# An antibody Fv against an actinomycete methyltransferase

A tryptophan in a loop just beyond a short helix is the most distinctive residue at this site on a methyltransferase from Actinomycetota. The site also takes in that helix, a strand and loops carrying charged side chains.

Target sequence: MHALRNIHAALVPGGLLVDTQPIGPQPRVRGAGRELGTIDMHEWIETIHAVDKRVVETIAARLFQQTDERTLVIRDTFDDGPQCLETIGTWRGTRVPQPLADRLAATRDQVTVDQQVRLRLLRRGPASA

Starting Fv: VH: EVQLQESGPSLVKPSQTLSLTCSVTGDSVSRFAWSWIRKFPGNKLEYMGYILQNGGTNYHPSLKSRISITRDTSKNQYYLQLNSVTTEDTATYYCARRRAQYWGQGTSVTVSS VL: DIVLTQSPATLSVTPGDSVSLSCRASQSVSDFLHWYQQKSHESPRLLIKYTSRLESGIPSRFSGSGSGTDFTLSINSVETEDFGMYFCQQSFRKPFTFGGGTKLEIK

Predicted starting complex, target first:
């Protein structure tokens, strides 16, 4: 709640907050023209659930109004499997299943990771926190 | 077509900070990993470090205390900052994609009093 | 750090000769060994990635071989445009490192 109240206070009246978060529990990983496996982001999804509860609270308190929500797939691109492993190993709430890690370690071609991302538009409301 | 272009000073005094910019066209800075590589007099190449898609960095251990690689995704640029330079930092500096399939033209930097 | 030792330091040849350039790693780099060419006043150009994979646009007279610690760049029938510096580079273990280079020059 504190972070959202701080953002509310910092925005001009009628200001817009753009919220984007990965929401897919199993991002798809492809390399060398084939499916290599999926990443496990279920722990991250549980974290987002707590954040979403806080957002709902701010809407009920009229601090924000959600004016739009869209789901889209974004593609992260990596030069090879080891780069992909290094990068996704820094992702919060993310686990790489061992079979996928092994396939990535052996992959010399370009790798893509497709993530389901939610974009929300939150307009600053008139209410005081 | 991906293009990279270095810019910055050609002369820096000892103990100062070297600051270089790499301008990228044809790809997004946020979608790939990008590196700085330098070539010393005598044709010695050093892989200085890189910045990952999520902004994480990796630096050569000998530079770790004085190097910073950052980026500005809105300008599609990434940067090198090298603190406390000495004459031993005189080199041609290149920006490149991490796997080095795309290189900038290089910028010559002399560290001299 | 993994040290890459290139030999010979200089290789003098006549156009049309076939040559091999050596790169030896101080410890295994698996197949994460790449080759670059740098001509005077130019940026390095990637020739071979992952030991033997020819980069797009590179003439087929270039080839790479080896594994682990011993790697070779071969040029079949050297052309006048091939003279310059050649560097190997490993991306197996951080920090990534380059060899000292081999100068290919006209005899």
């Amino acid at each position: 709640m504190h972070a959202l109240r701080n953002i509310h206070a910092a925005l001009v009246p009628g200001g817009l907050l753009v919220d984007t978060q990965p929401i897919g529990p199993q991002p798809r990983v492809r390399g060398a023209g084939r499916e290599l496996g999926t990443i496990d982001m279920h722990e991250w999804i549980e974290t987002i659930h707590a954040v979403d509860k806080r957002v709902v609270e701010t809407i009920a308190a009229r601090l924000f109004q959600q004016t739009d929500e869209r789901t889209l797939v974004i593609r992260d691109t990596f030069d090879d499997g080891p780069q992909c492993l290094e990068t996704i190993g820094t992702w919060r709430g993310t686990r790489v299943p061992q079979p996928l890690a092994d396939r990535l370690a052996a992959t010399r071609d370009q790798v893509t990771v497709d993530q389901q991302v939610r974009l929300r538009l939150l307009r600053r409301g008139p209410a005081s926190a | 077509e991906v293009q990279l272009q270095e810019s910055g000073p050609s002369l820096v005094k000892p103990s100062q900070t070297l600051s270089l910019t790499c301008s990228v066209t044809g790809d997004s800075v946020s979608r790939f990993a990008w590196s700085w590589i330098r070539k010393f007099p005598g044709n010695k190449l050093e892989y200085m470090g890189y910045i990952l898609q999520n902004g994480g960095t990796n630096y050569h251990p000998s530079l770790k205390s004085r190097i910073s690689i950052t980026r500005d995704t809105s300008k599609n640029q990434y940067y090198l900052q090298l603190n406390s330079v000495t004459t031993e930092d005189t080199a041609t500096y290149y920006c490149a994609r991490r796997r080095a399939q795309y290189w900038g033209q290089g910028t010559s930097v002399t560290v001299s009093s | 750090d993994i040290v890459l030792t290139q030999s010979p330091a200089t290789l003098s040849v006549t156009p049309g000769d076939s040559v091999s350039l050596s790169c030896r790693a101080s410890q295994s780099v698996s197949d994460f060994l790449h080759w670059y060419q740098q001509k005077s006043h130019e940026s390095p150009r990637l020739l071979i990635k992952y030991t033997s994979r020819l980069e797009s646009g590179i003439p087929s007279r270039f080839s790479g071989s080896g594994s682990g610690t011993d790697f070779t760049l071969s040029i079949n029938s050297v052309e006048t445009e091939d003279f310059g510096m050649y560097f190997c580079q490993q991306s197996f273990r951080k920090p990534f490192t380059f060899g000292g280079g081999t100068k290919l020059e006209i005899k």

Every structure and outcome here came from computer prediction, and none was confirmed by experiment. Binder residues are marked VH or VL and numbered sequentially along each chain; unmarked residues belong to the target. The starting Fv served as the first lead.

## Variant 1

VH p.Leu52Asn + VL p.Ser30Asn + VL p.Lys94Arg altered three loops. VH Leu52 had rested against Glu86, VL Lys94 had formed a salt bridge with it, and VL Ser30 had no stable partner. Relative to the current lead, the set weakened the predicted association. The variant could not be placed reliably, so no single mutation could be blamed.

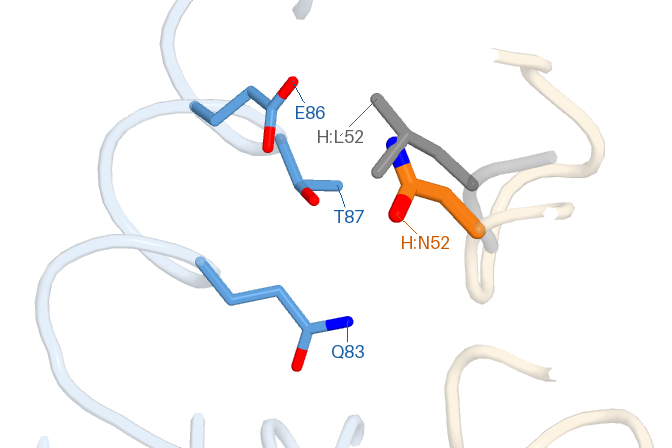
VH p.Leu52Asn near Gln83, Glu86 and Thr87, with the old side chain gray, the new one orange and target residues blue. In every panel, a dashed line is a polar contact in that particular model; the text goes by what most predictions agree on, which may be fewer bonds.

## Variant 2

VL p.Ser30Gly removed a CDR-L1 side chain that had no lasting target contact. The outcome was a predicted loss of binding, with no dependable pose. The contacts did not explain this, although glycine may have loosened the loop that presents VL Asp31 to Arg108.

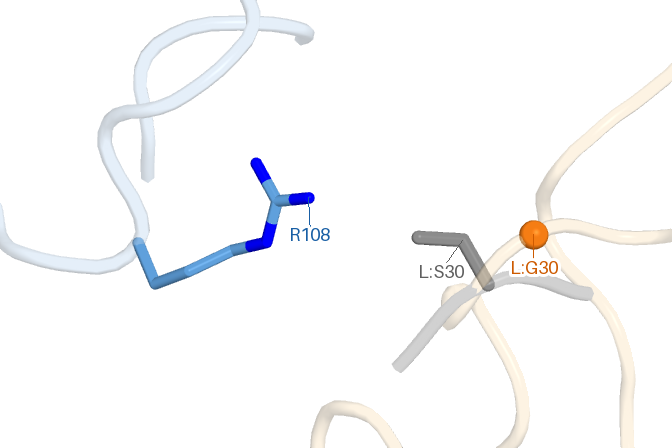
VL p.Ser30Gly with target Arg108.

## Variant 3

VH p.Arg97Ser replaced a CDR-H3 arginine that had paired with Asp79. Modelling annotated the Fv as binding about as well as before. The serine found no stable partner, and VH Phe32 left Thr77. However, VH Arg98 took up a salt bridge to Asp79 and VH Gln53 hydrogen-bonded to Gln83, which probably compensated. The mutation was not kept.

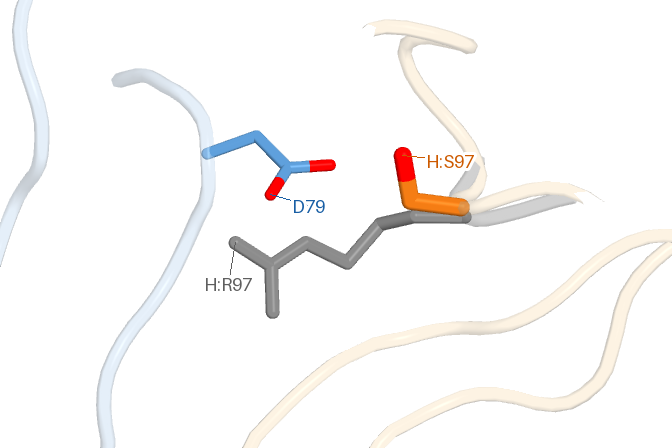
VH p.Arg97Ser with target Asp79.

## Variant 4

In VH p.Arg98Ser + VL p.Phe32Tyr + VL p.Tyr50Arg, all the original residues had contacted the target. VH Arg98 had lain against Gln83 and paired with Glu86, and VL Phe32 had touched Pro82 and Arg108. VL Tyr50 had hydrogen-bonded to Asp80 while leaning on Arg108.

Against the current lead, the computed association weakened and the pose became uncertain. A new positive charge beside Arg108 was a plausible cause, though it was not tested alone.

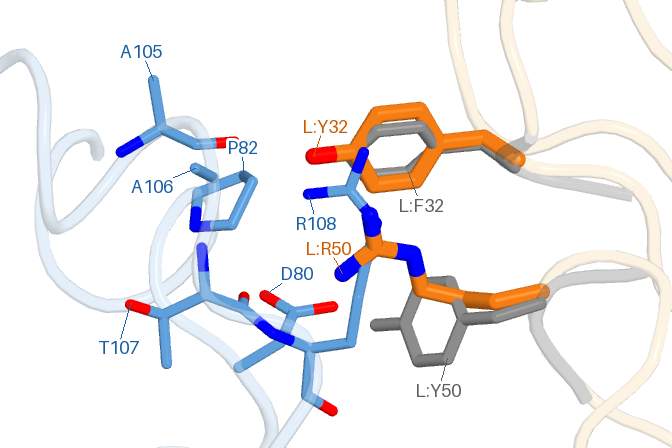
VL p.Phe32Tyr + VL p.Tyr50Arg laid onto the earlier design's pose, with Asp80, Pro82 and Ala105 through Arg108.

## Variant 5

VL p.Tyr50Met changed only the CDR-L2 tyrosine that spanned Asp80 and Arg108. The result was a modelled loss of binding, and no convincing pose emerged. Methionine has neither a hydroxyl for a carboxylate nor a flat ring for an arginine to lie against, and either absence could have mattered.

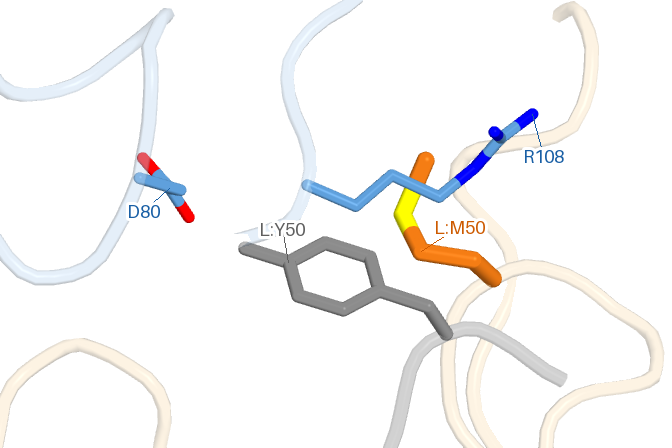
VL p.Tyr50Met with Asp80 and Arg108.

## Variant 6

VH p.Tyr50Phe + VL p.Phe32Leu removed a hydroxyl that had bonded to Glu86 and a ring that had touched Pro82 and Arg108. The Fv was predicted to bind essentially no differently. VH Phe50 still lay against Glu86 and VL Leu32 against Arg108, while the Pro82 contact disappeared and VH Arg98 left Gln83. The surviving packing apparently sufficed, and the lead was unchanged.

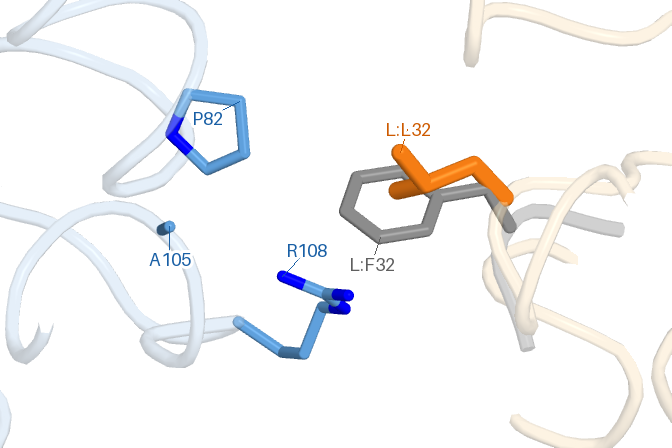
VL p.Phe32Leu with Pro82, Ala105 and Arg108.

## Variant 7

VH p.Tyr50Glu put an acid in place of the CDR-H2 tyrosine that had both touched and hydrogen-bonded to Glu86. Relative to the current lead, it did not appreciably alter the predicted association. The new carboxylate sat close to the like-charged Glu86, and VH Arg99 lost its packing against Asp79. A new hydrogen bond from VH Asn58 to Glu86 may have offset the repulsion. The mutation was set aside.

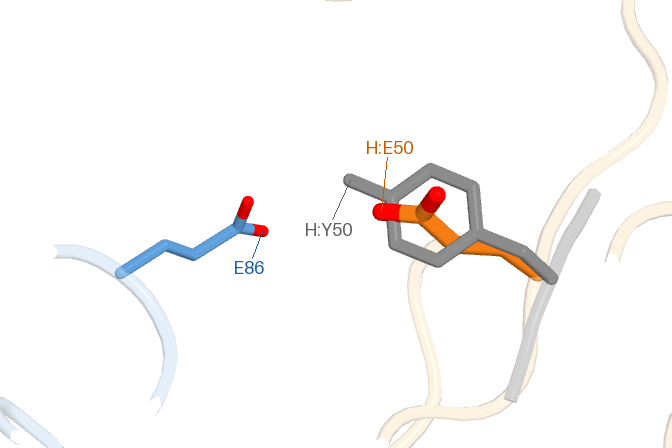
VH p.Tyr50Glu with target Glu86.

## Variant 8

VL p.Asp31Ser neutralized the CDR-L1 aspartate that had formed a salt bridge with Arg108. The computed outcome was a loss of binding, with the Fv's position left uncertain. Serine can hydrogen-bond but cannot balance an arginine's charge, so the ion pair probably helped to locate VL.

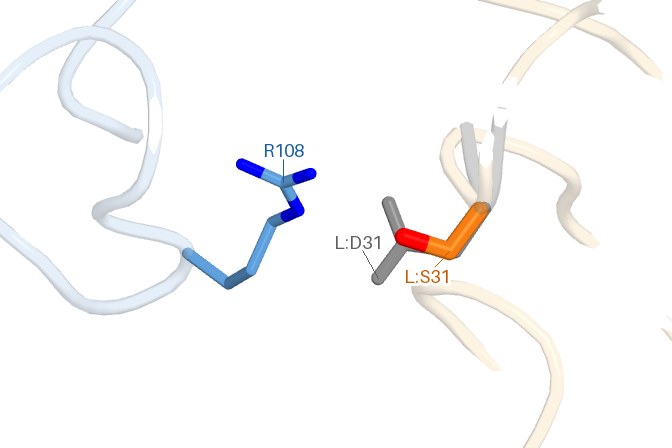
VL p.Asp31Ser laid onto the earlier design's pose, with Arg108.

## Variant 9

VH p.Gly56Val added a branched side chain at a CDR-H2 position with no persistent target contact. The prediction marked this Fv as binding better. The valine settled against Thr90, although VH Arg98 lost contact with Gln83. A small hydrophobic group suits the methyl-bearing side chain of threonine, and probably covered surface that glycine had left open. This variant became the current lead.

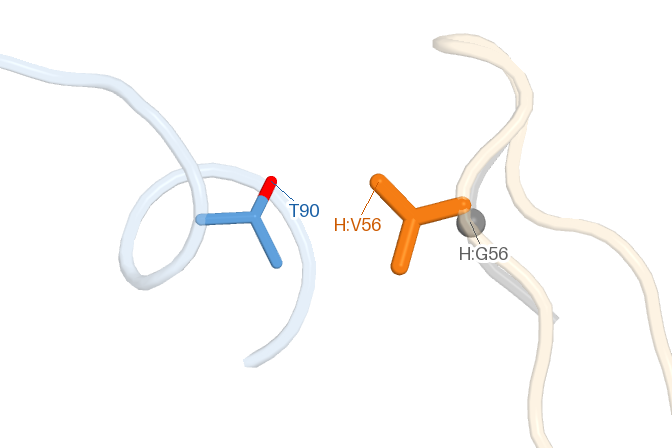
VH p.Gly56Val with target Thr90.

## Variant 10

VH p.Asn54Ser + VH p.Arg98Gly shortened a hydrogen-bond partner of Thr90 and removed an arginine paired with Glu86. Compared with the current lead, the pair strengthened the modelled association.

VH Ser54 kept the Thr90 bond, while VH Gly98 only grazed Asp79 and Gln83. VH Arg31 gained a salt bridge to Asp76 and a backbone-to-backbone hydrogen bond with Thr77, and VH Gln53 reached Thr87. Asp79 lost its contacts with VH Phe32 and VH Arg97 and its hydrogen bond to VH Gln101. The smaller residues may have let VH settle against the target strand, though their effects could not be separated. Both were carried forward.

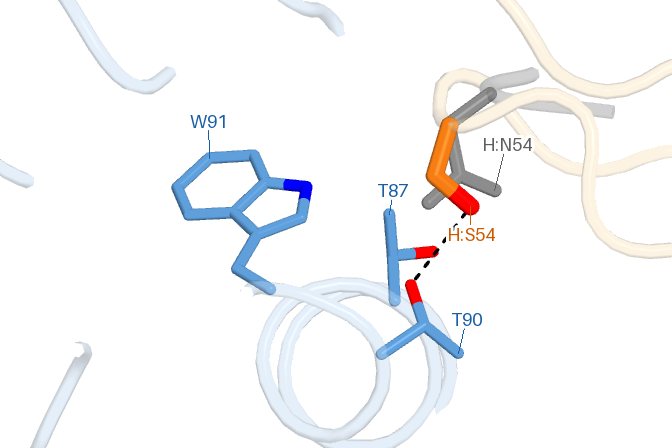
VH p.Asn54Ser with Thr87, Thr90 and Trp91.

## Variant 11

VH p.Arg97Leu + VL p.Phe32His replaced an arginine that now only brushed Gln110 and a ring that rested on Pro82. The outcome was a large predicted loss of binding, without a trustworthy pose. Such sparse original contacts did not account for a loss of that size, and the pairing left its source unresolved.

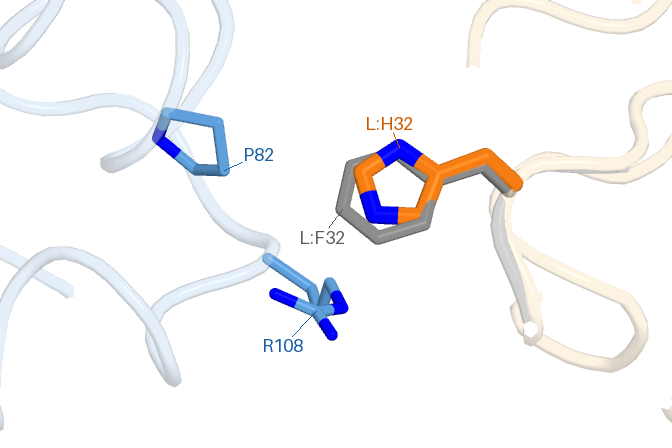
VL p.Phe32His laid onto the earlier design's pose, with Pro82 and Arg108.

## Variant 12

VH p.Tyr50Ile + VH p.Gly98Lys + VL p.Phe32Leu changed residues facing the target helix. VH Tyr50 had touched and bonded to Glu86, VH Gly98 had skimmed Asp79 and Gln83, and VL Phe32 had met Pro82. The Fv was computed to bind far worse and could not be positioned reliably.

VL Leu32 had been tolerated in variant 6, which cast suspicion on the VH mutations. A long side chain at VH 98 may no longer have fitted the rearranged interface, or the branched isoleucine may have sat poorly at VH 50.

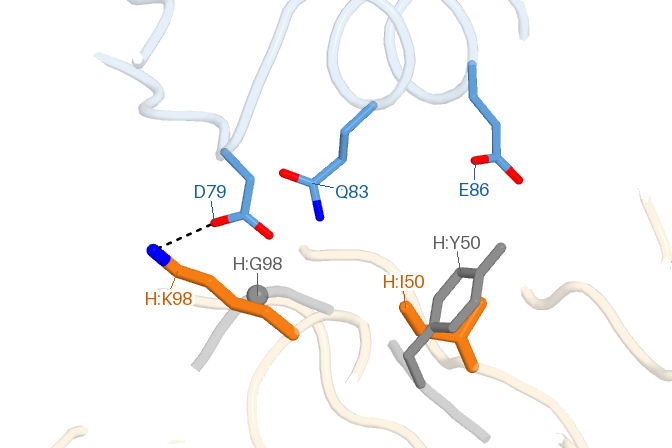
VH p.Gly98Lys + VH p.Tyr50Ile with Asp79, Gln83 and Glu86.

## Variant 13

VH p.Ser30Asp + VH p.Arg31Leu + VH p.Arg99Ser removed two arginines and a serine that had lightly touched Asp76. VH Arg31 had lain against Ile74, paired with Asp76 and bonded backbone to backbone with Thr77. VH Arg99 had touched Gln83, paired with Glu86 and bonded to Asp79 through its backbone.

Relative to the current lead, the predicted association weakened greatly. VH Asp30 found no stable partner, VH Leu31 only brushed Thr77, and VH Ser99 engaged just Asp79. The pose shifted, with VH Tyr50 leaving Glu86 for Thr87 and VH Leu52 leaving it for Asp76 and Phe78. Stripping positive charge from a surface facing acidic residues probably unseated VH.

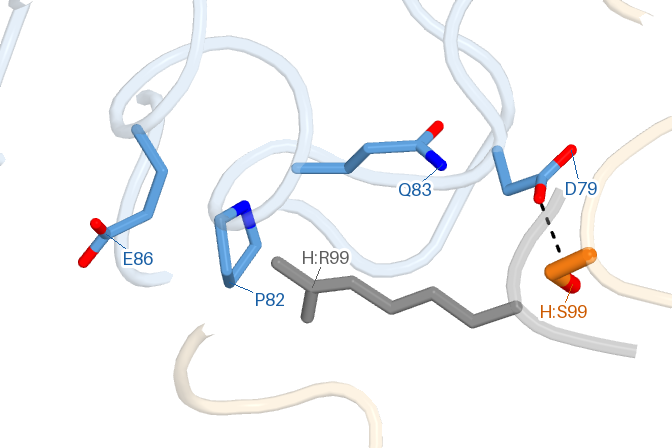
VH p.Arg99Ser with Asp79, Pro82, Gln83 and Glu86.

## Variant 14

VH p.Ser30Gln + VH p.Leu52Tyr + VL p.Lys94Arg enlarged three side chains. VH Ser30 had grazed Asp76, VH Leu52 had rested on Glu86, and VL Lys94 had paired with Glu86. The result was an expected loss of binding.

VH Gln30 still grazed Asp76, VL Arg94 kept the salt bridge, and VH Tyr52 spread across Glu86, Thr87 and Thr90. VH Arg99 gained a salt bridge to Asp80, while VH Tyr50 stopped packing against Glu86. Crowding along the helix was possible, but the contacts gave no clear explanation.

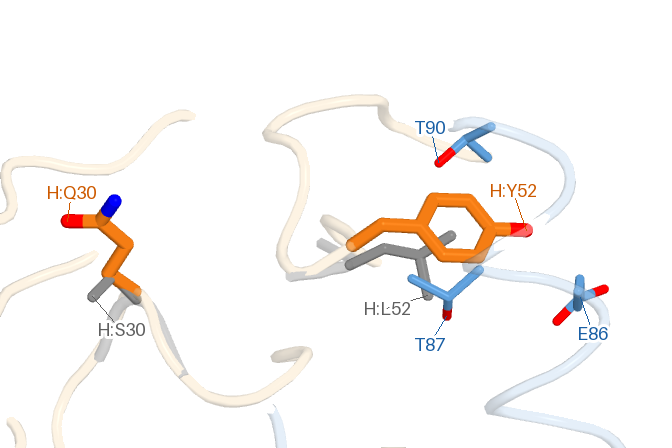
VH p.Leu52Tyr + VH p.Ser30Gln with Glu86, Thr87 and Thr90.

## Variant 15

VH p.Leu52Thr + VL p.Tyr50Leu replaced the leucine against Glu86 and the tyrosine that bonded to Asp80 and touched both Asp80 and Arg108. Modelling annotated the Fv as binding far worse, and no credible pose was found. As in variant 5, losing the tyrosine's ring and hydroxyl was a likely cause, although the smaller, polar VH Thr52 may have contributed.

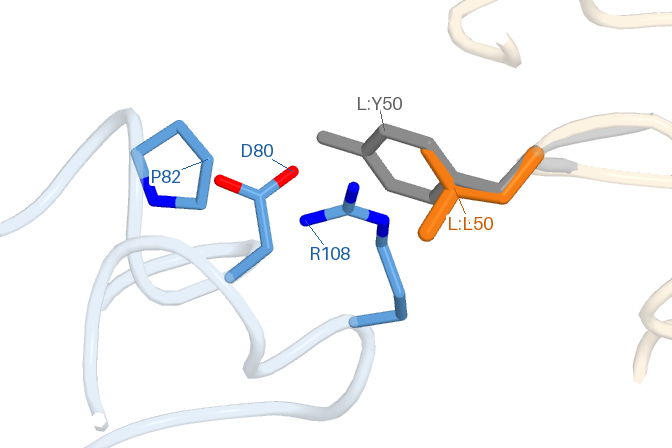
VL p.Tyr50Leu laid onto the earlier design's pose, with Asp80, Pro82 and Arg108.

## Variant 16

VH p.Ala33Ser + VH p.Gln101Ser + VL p.Phe32His introduced polar side chains. VH Ala33 had just reached Gln83, VH Gln101 had lain against Asp79, and VL Phe32 against Pro82. Relative to the current lead, the combination strengthened the predicted association.

VH Ser33 hydrogen-bonded to Gln83 and VH Ser101 to Asp79, while VL His32 only skimmed Pro82 and Arg108. The short hydroxyl side chains plausibly supplied the gain, though neither was isolated. The histidine's presence here suggested that VH p.Arg97Leu, alone or in combination, lay behind the loss in variant 11. All three mutations were kept.

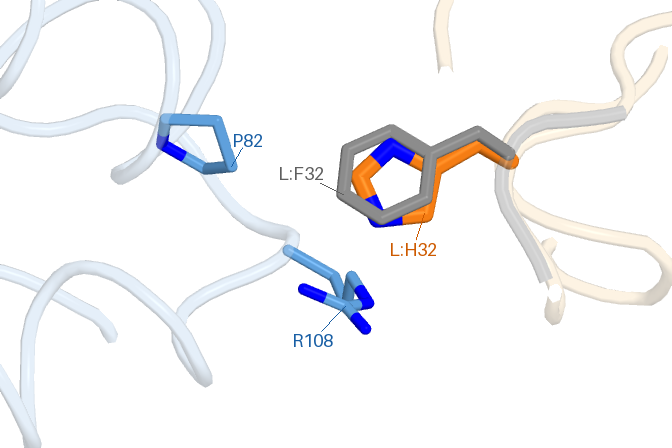
VL p.Phe32His with Pro82 and Arg108.

## The final design

Variant 16 was the best overall, with a confidently modelled interface and far better predicted binding than the starting Fv. It carried VH p.Ala33Ser + VH p.Asn54Ser + VH p.Gly56Val + VH p.Arg98Gly + VH p.Gln101Ser + VL p.Phe32His.

Final Fv: VH: EVQLQESGPSLVKPSQTLSLTCSVTGDSVSRFSWSWIRKFPGNKLEYMGYILQSGVTNYHPSLKSRISITRDTSKNQYYLQLNSVTTEDTATYYCARGRASYWGQGTSVTVSS VL: DIVLTQSPATLSVTPGDSVSLSCRASQSVSDHLHWYQQKSHESPRLLIKYTSRLESGIPSRFSGSGSGTDFTLSINSVETEDFGMYFCQQSFRKPFTFGGGTKLEIK

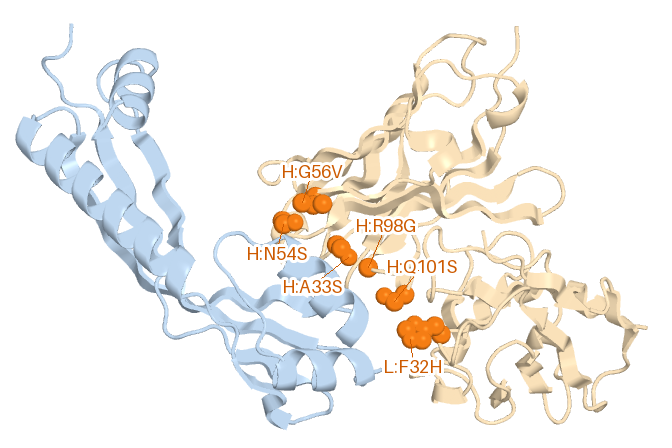
The whole final complex, with the target pale blue, the binder pale orange and side chains that differ from the start as orange spheres.

## What this target wants from a binder

Along the strand and helix, the predictions favored positive charge opposite the acids: VH Arg31 at Asp76, and VH Arg99 and VL Lys94 at Glu86. VH Arg31 and VH Gln53 also hydrogen-bonded to the Thr77 backbone. Compact hydrophobic residues suited the helix, with VH Leu52 against Glu86 and Thr87 and VH Val56 against Thr90, the only gain traced to a single mutation. The better combinations placed serines at VH 33, 54 and 101, facing Gln83, Thr90 and Asp79, and glycine at VH 98.

Around Asp80, Arg108 and Asp109, the predictions favored keeping VL Tyr50 between Asp80 and Arg108, VL Asp31 paired with Arg108, and VL Arg53 paired with Asp109. VH 50 and VL 32 tolerated some substitution, depending on the accompanying changes.

The models argued most directly against losing the VL 50 tyrosine, neutralizing VL 31 or placing glycine at VL 30. With less certainty, since these came in combinations, they also disfavored removing the VH 31 and VH 99 arginines, replacing VH Leu52, placing leucine at VH 97 or putting lysine at VH 98.